The target is the TetR/AcrR family transcriptional regulator C-terminal domain-containing protein from Nocardia farcinica.

Target sequence: MTESTVGAGVTTRRTSEFQGAEIVIGALLRAGLEGREAASCYRALVAVALSYASVEATVMALPSEARAGDREAWSNEYLALSPTRYPSIAAVAAHLADVDEDDQFDLILELFLDAIEVRAKRR

Starting binder sequence: MRKVIKYLRKIARFLFKYVRKSPRKGKGSGERNLKEAFSEAMEALVREFTSDKELKKAAFEEEKEFAKKLLK

Folding the sequences together gives this model.
């Protein structure tokens, strides 16, 4: 849908987009973020939502078997490294194949929101 | 403050989930699909989180802008 001039309708996509932004930014402000930081968090929220969806759509175009194989290959590659030289990698390497895409989406979303909450509470 | 944080989280979860859903099956370029997904998500967000009073105010604002264009 285009962002062109309003027709005869009472409500347009452009108006709804502004109202949506007002809702999101308003919630950020009420949470305690300052104007500048609220603007930055709004841009970050939009950027994260769009970027994650874009990257995920690219990955999800692959068959599920191929995606699982890629994760398994990643895990095996890390498992082959020296645990003495790379103890932190060794601690998590086996878990890299156990990813549920919906759980990962939820985690990224909640990590982002937890960060916003922490910033809102600093004052 | 706790209620405000819950409200913010609910809004953001709705937006993220809606945007995520839209581009998975879209046609065309990824960038155009994402912009359309964002626009649709914002429209849906307004409907989900705006009272009738706020929707009525927005419609009134649009009528004023349309009338200004007609007077030019």
């Amino acid at each position: 849908m285009t962002e062109s001039t309003v027709g005869a309708g009472v409500t347009t996509r452009r108006t709804s987009e502004f109202q949506g932004a007002e809702i999101v930014i308003g919630a950020l402000l009420r949470a305690g973020l300052e104007g500048r930081e609220a603007a930055s968090c709004y841009r970050a929220l939009v950027a994260v939502a769009l970027s994650y969806a874009s990257v995920e759509a690219t990955v999800m175009a692959l068959p599920s078997e191929a995606r699982a194989g890629d994760r398994e290959a990643w895990s095996n590659e890390y498992l082959a490294l020296s645990p003495t030289r790379y103890p932190s990698i060794a601690a998590v390497a086996a878990h890299l194949a156990d990813v549920d895409e919906d759980d990962q989406f939820d985690l990224i979303l909640e990590l982002f929101l937890d960060a916003i909450e922490v910033r809102a509470k600093r004052r | 403050m706790r209620k405000v944080i819950k409200y913010l989280r609910k809004i953001a979860r709705f937006l993220f989930k809606y945007v995520r859903k839209s581009p998975r099956k879209g046609k065309g370029s990824g960038e155009r699909n994402l912009k359309e997904a964002f626009s649709e998500a914002m429209e849906a967000l307004v409907r989900e989180f705006t009272s009738d009073k706020e929707l009525k105010k927005a419609a009134f604002e649009e009528e004023k802008e349309f009338a200004k264009k007609l007077l030019k």

Every structure and binding outcome described here is a computational prediction, not a measurement.

## Round 1

Problem: The starting binder is the first parent, the best design so far. How does it respond to F16M+E48K+E62Y+F66E?

Solution: The variant is predicted to bind far worse. F16, in binder helix 1, fills a hydrophobic patch formed by target L45, V48, A49, F105, L109 and F112. Flexible methionine loses L45 and F112, suggesting that the ring fits better. In helix 3, Y62 trades a hydrogen bond to target T15 for packing against target R30, which may also matter.

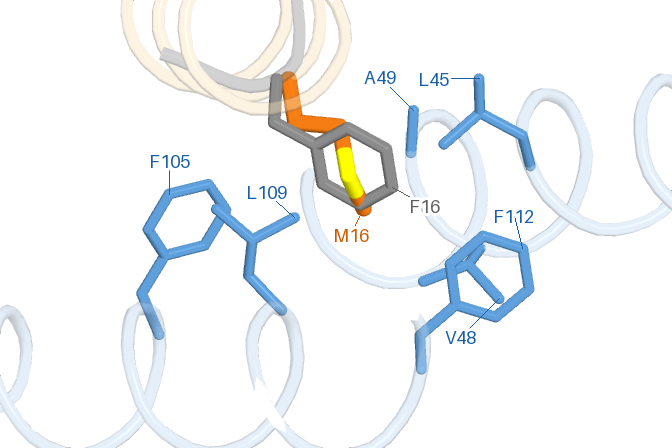
F16M near target L45, F105 and F112, with the old side chain gray, the new one orange and target residues blue. The close-ups each come from a single predicted structure, whose polar contacts are dashed; the text follows the consensus of the predictions, so the two can differ.

## Round 2

Problem: What does I5T+F38A+F49T do to the starting design?

Solution: It is predicted to be neutral, and the parent stays. Binder position 5 nearly loses touch with target A31 and E117, as does position 38 with target V46 and L50. The binder shifts, and new packing against target I23 and V24 may compensate.

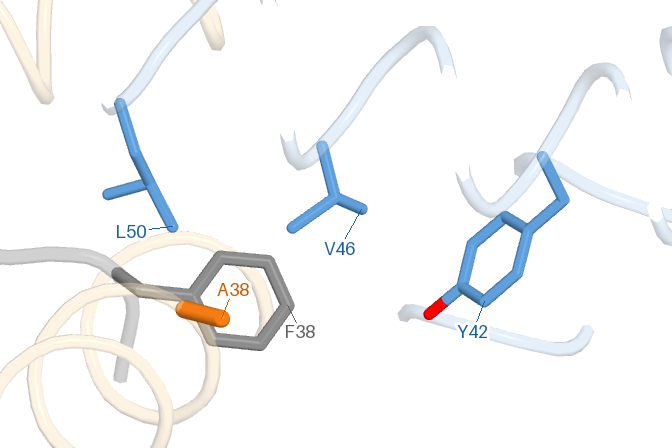
F38A with target Y42, V46 and L50.

## Round 3

Problem: How does the parent fare with V4I+Y7D+F16L+E40K?

Solution: A large loss is predicted, with no reliable binding pose to inspect. Leucine may underfill the patch that binder F16 occupies, and D7 puts a charge where tyrosine rested on target A27. Neither explanation is tested separately.

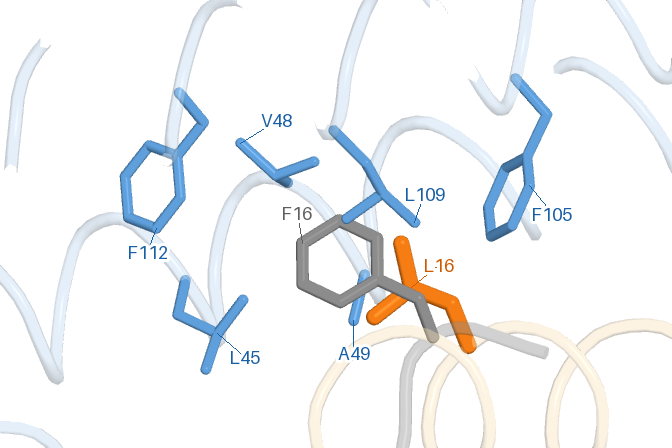
F16L with target L45, V48, A49, F105, L109 and F112.

## Round 4

Problem: What follows from R9S+L15I+F38K?

Solution: These substitutions are expected to reduce affinity sharply. R9, in binder helix 1, forms salt bridges with target E110, D114 and E117. Short, uncharged serine loses them, and the binder shifts. Binder K38 still lies against target V46 and L50, though a charge probably suits that nonpolar surface poorly.

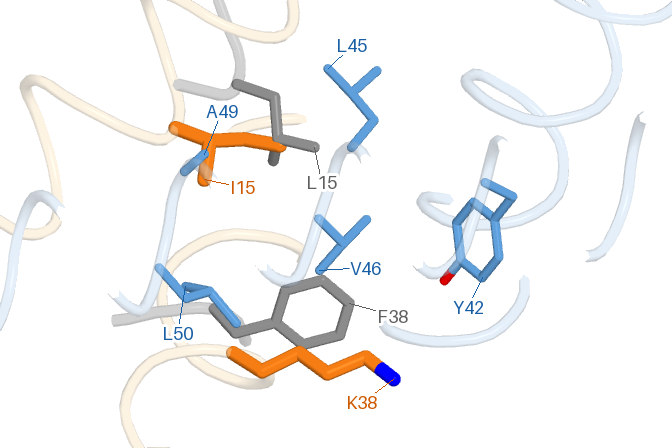
F38K and L15I with target Y42, L45, V46, A49 and L50.

## Round 5

Problem: What is the effect of A12I+N33E+F60K+L70K?

Solution: The design is predicted to bind better and becomes the parent, carrying all four substitutions forward. In binder helix 1, A12 packed only against target L113, whereas isoleucine also reaches target L45 and F112. Binder R9 gains a hydrogen bond to the backbone of target L113. Fuller hydrophobic packing is a plausible cause, although the other substitutions, which make no lasting target contact, could help indirectly.

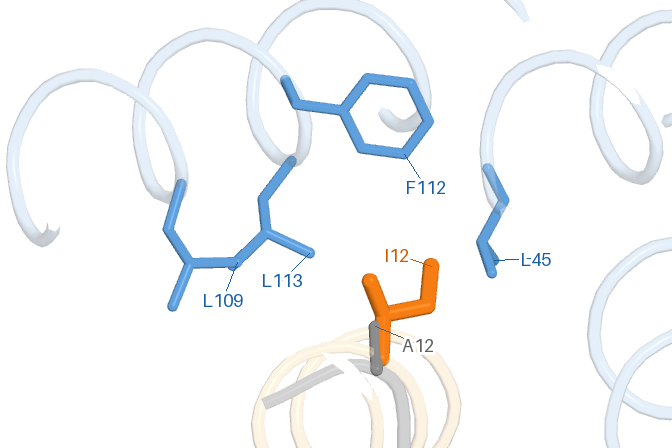
A12I with target L45, L109, F112 and L113.

## Round 6

Problem: How does this parent respond to R9P+K25R+E43S+L45E?

Solution: Binding is predicted to be severely impaired, and no dependable pose emerges. Proline removes the charge at binder position 9 and probably distorts helix 1. Binder E45 also brings a carboxylate to where leucine lay against target G20.

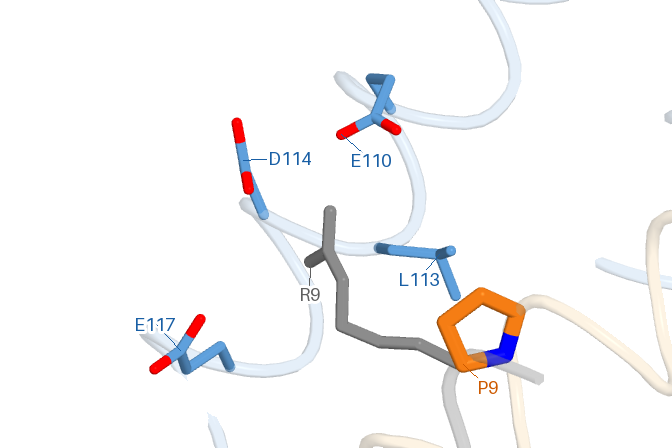
R9P with target E110, L113, D114 and E117.

## Round 7

Problem: What happens with R9L+L45I+V46G?

Solution: The result is a predicted loss. Binder L9 packs against target L109 and L113 but cannot pair with the nearby acids, suggesting that hydrophobic contact does not replace arginine's charge. In binder helix 2, G46 gives up most of valine's contact with target Q19, and the pose moves.

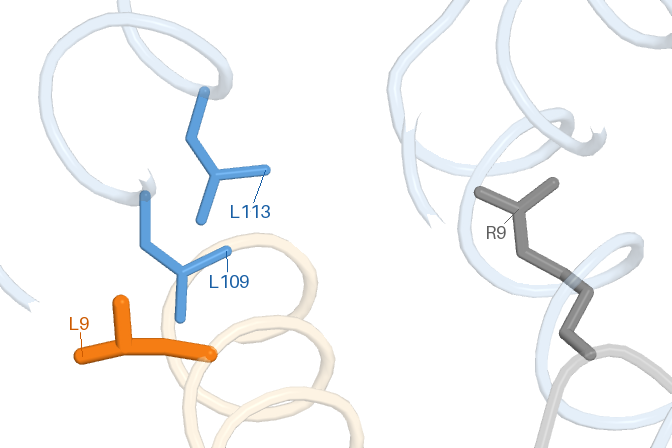
R9L with target L109 and L113, the old binder overlaid on the new pose.

## Round 8

Problem: How does R20K+K35L+E43T compare with the parent?

Solution: It is predicted to bind worse. R20, in binder helix 1, forms salt bridges with target E56 and D102. Lysine keeps D102 but loses E56, perhaps because it lacks arginine's broad guanidinium group. A new hydrogen bond from binder T43 to target S16 apparently does not compensate.

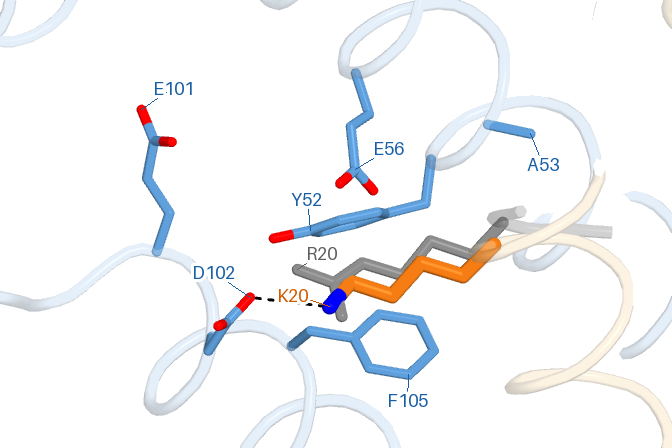
R20K with target E56, D102, F105 and their neighbors.

## Round 9

Problem: What does V4I+I11K+R13S+K25E do?

Solution: The combination is predicted to be deleterious. Binder S13 loses arginine's salt bridge to target E110 and most of its packing, while E25, in a binder loop, leaves target A53 and A57. Either could explain the loss. Binder I4 keeps valine's contacts, and K11 holds target I23 but not V24.

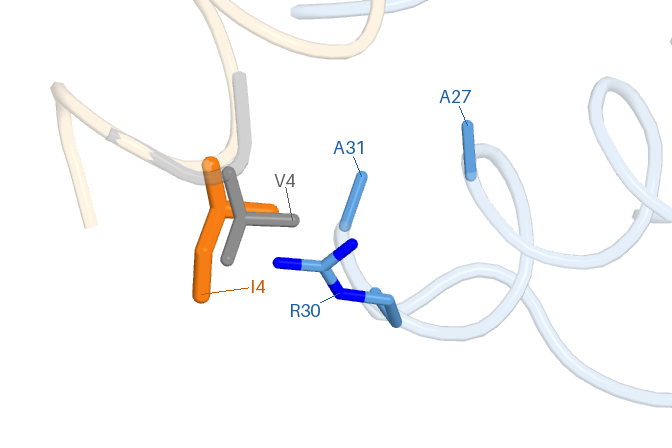
V4I with target A27, R30 and A31.

## Round 10

Problem: What is the outcome of V4I+K10I+I12A+A59D?

Solution: This set is expected to reduce affinity. Returning binder position 12 to alanine gives up target L45 and F112, and binder R9 loses its hydrogen bond to the target backbone. That mirrors round 5 and supports a role for I12, though the accompanying substitutions prevent a clean test.

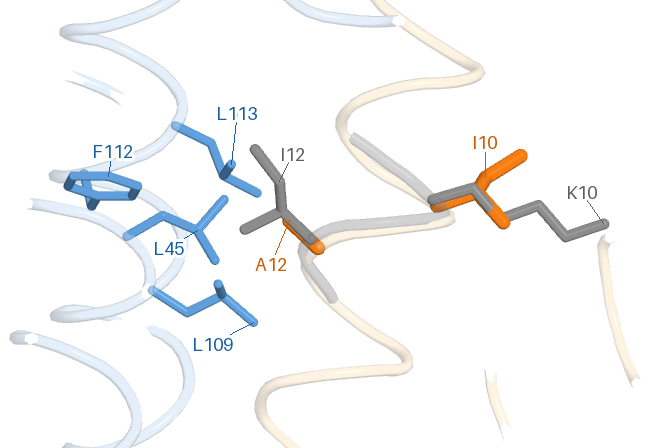
I12A and K10I with target L45, L109, F112 and L113.

## Round 11

Problem: How does the parent take I11F+F16Y+R24M+E36A?

Solution: The substitutions are predicted to impair binding. Binder Y16 hydrogen bonds to target E56 but leaves target L45, V48, L109 and F112 as the pose shifts. Its hydroxyl probably favors the polar rim over the hydrophobic patch. Binder A36 also loses a salt bridge to target R13, while binder F11 keeps isoleucine's contacts.

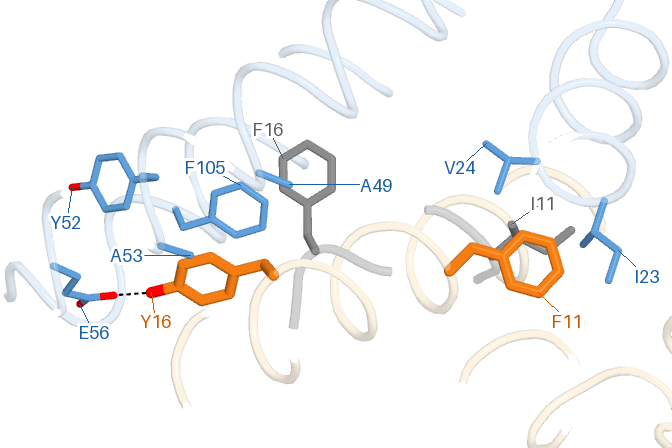
F16Y and I11F with target I23, V24, Y52, E56, F105 and their neighbors.

## Round 12

Problem: What comes of L8G+E43D+T50Y?

Solution: Weaker binding is predicted. L8, in binder helix 1, rests on target A27 and L28. Glycine removes that packing and may loosen the helix, as nearby binder V4 and Y7 also lose contacts. New packing of binder Y50 against target I23 does not appear to offset this.

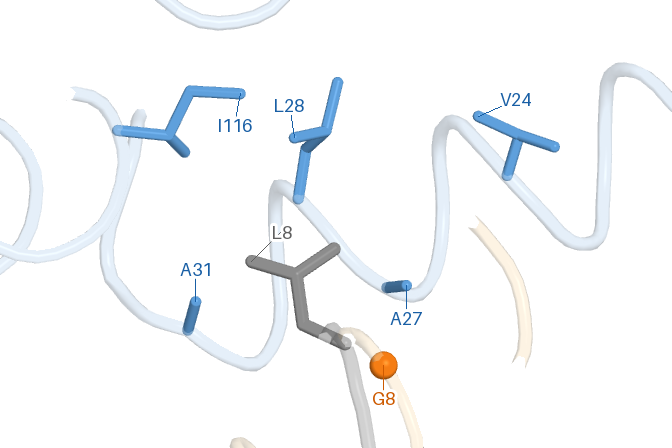
L8G with target V24, A27, L28, A31 and I116.

## Round 13

Problem: How does M1I+R9A+V46F+A59G perform?

Solution: It is predicted to bind much worse. Binder A9 cannot form arginine's salt bridges, the pose shifts, and binder I12 loses target F112. Binder I1 and F46 add packing, but the pattern again suggests that nonpolar contact is a poor exchange for R9.

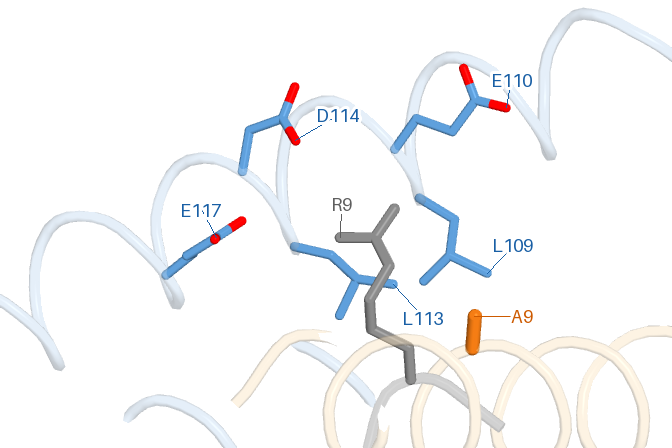
R9A with target L109, E110, L113, D114 and E117.

## Round 14

Problem: What is the effect of K25R+A59G+E63N?

Solution: Predicted binding is essentially unchanged, so the parent is kept. Binder R25 retains target A53 and A57 and adds a salt bridge to target E56. Coming from a loop, and to an acid that binder R20 already pairs with in the parent, the bridge may be worth little. Binder positions 59 and 63 make no lasting contact before or after.

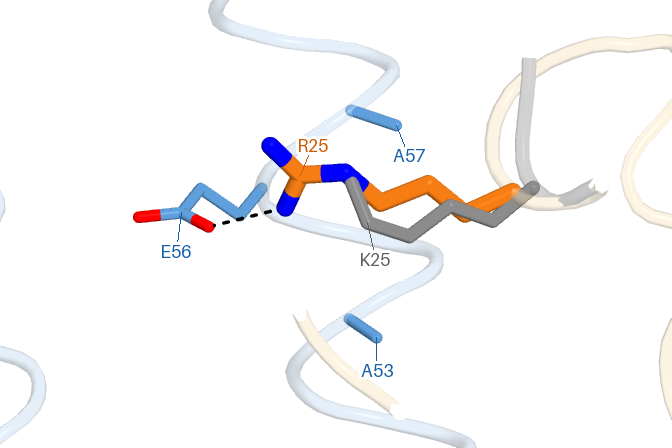
K25R with target A53, E56 and A57.

## Round 15

Problem: What happens with R9K+R13I+K17D+E36Y?

Solution: The variant is predicted to bind worse. Binder K9 keeps the salt bridge to target E117 but not those to E110 and D114, so positive charge alone seems insufficient. Binder I13 also gives up target E110, binder D17 only grazes target F105, and binder Y36 loses the pairing with target R13. The blame may be shared.

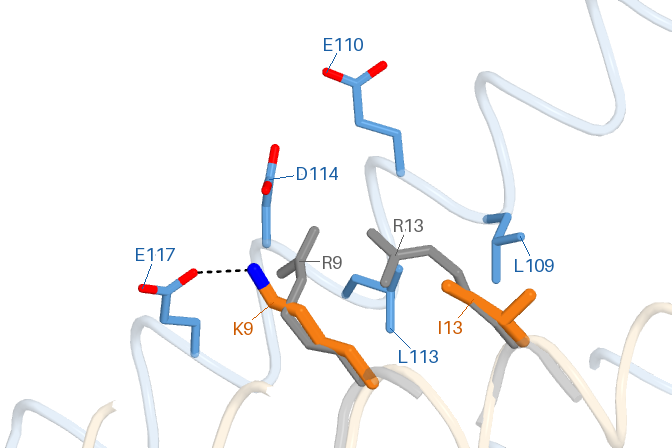
R9K and R13I with target L109, E110, L113, D114 and E117.

## Round 16

Problem: How does the parent respond to I11K+T50P+L55E?

Solution: This is a predicted gain, and all three substitutions pass into the new parent. In binder helix 3, E55 packs against target R30, where leucine made no lasting contact and a negative charge should be welcome. Binder R2 gains hydrogen bonds to the backbone of target A31 and A120. Binder P50 has no lasting contact but may stiffen its loop. Binder K11 keeps target I23 and loses V24, as it did in round 9's predicted loss, so it is not clearly helpful itself.

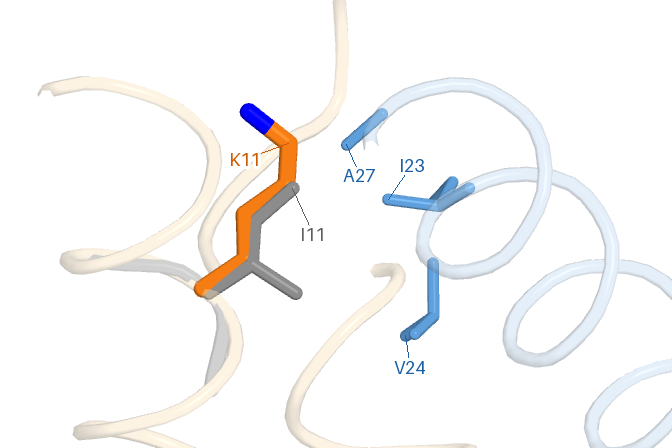
I11K with target I23, V24 and A27.

## Round 17

Problem: What does V4T+I5M+E62Y do to this parent?

Solution: It is expected to reduce affinity greatly. Binder T4 and M5 still touch target R30 and E117, respectively, and binder E62 was only brushing target R122, so these contacts do not explain the size of the loss. Elsewhere, binder R2 and R9 lose hydrogen bonds to the target backbone, and binder E63 loses a salt bridge to target R122.

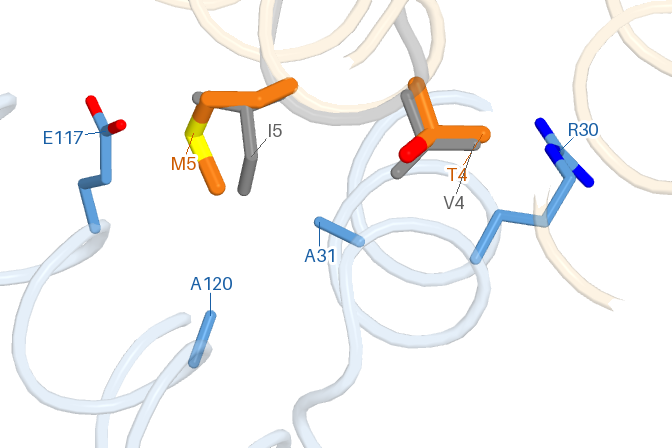
I5M and V4T with target R30, A31, E117 and A120.

## Round 18

Problem: What follows from R13Q+F38M+L45M+K56H?

Solution: A large loss is predicted. Both new methionines in binder helix 2 keep their predecessors' contacts, and binder H56 hydrogen bonds to target R30. Binder Q13, however, trades the salt bridge to target E110 for a hydrogen bond to target D106. The pose shifts and binder R9 loses target D114, suggesting a weakened hold on the acidic cluster.

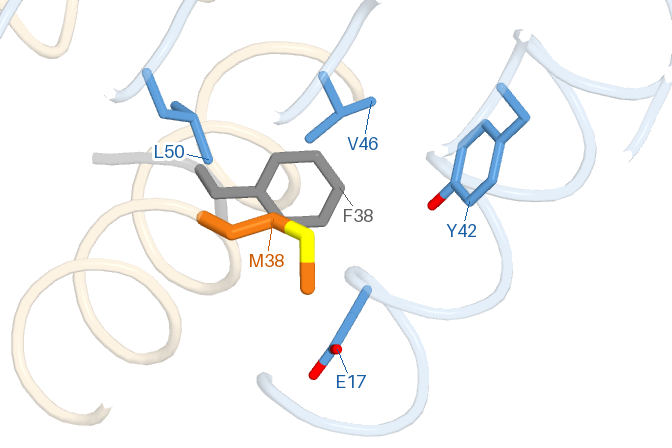
F38M with target E17, Y42, V46 and L50.

## What this target wants

The best design overall comes from round 16. It adds I11K+A12I+N33E+T50P+L55E+F60K+L70K to the start and is predicted to bind better.

Final binder sequence: MRKVIKYLRKKIRFLFKYVRKSPRKGKGSGERELKEAFSEAMEALVREFPSDKEEKKAAKEEEKEFAKKKLK

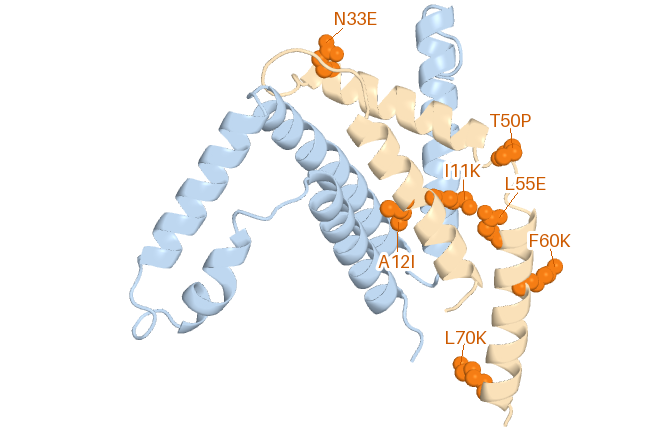
The final complex, with the target pale blue, the binder pale orange and side chains that differ from the start as orange spheres.

The predictions favor a binder whose helix 1 carries the interface through a hydrophobic center edged with arginines. The center calls for phenylalanine at binder position 16 and isoleucine at 12, covering the patch around target L45 and F112, with leucine at 8 against target A27 and L28. Around it, binder R9 pairs with target E110, D114 and E117, binder R13 with target E110, and binder R20 with target E56 and D102.

Binder helix 2 adds nonpolar packing through F38, M42, L45 and V46, although a variant containing F38A is predicted to be neutral. Acidic binder residues complement the target's arginines: E36 meets target R13, D52 and E55 meet target R30, and E63 meets target R122.

The predictions argue against replacing binder R9, R13 or R20, swapping F16 even for a similar side chain, or putting glycine or proline at helical contact positions. They also show that an extra contact need not improve a design. Because substitutions always come in groups, these preferences are inferences, firmest for binder R9 and F16, where several different replacements all accompany predicted losses.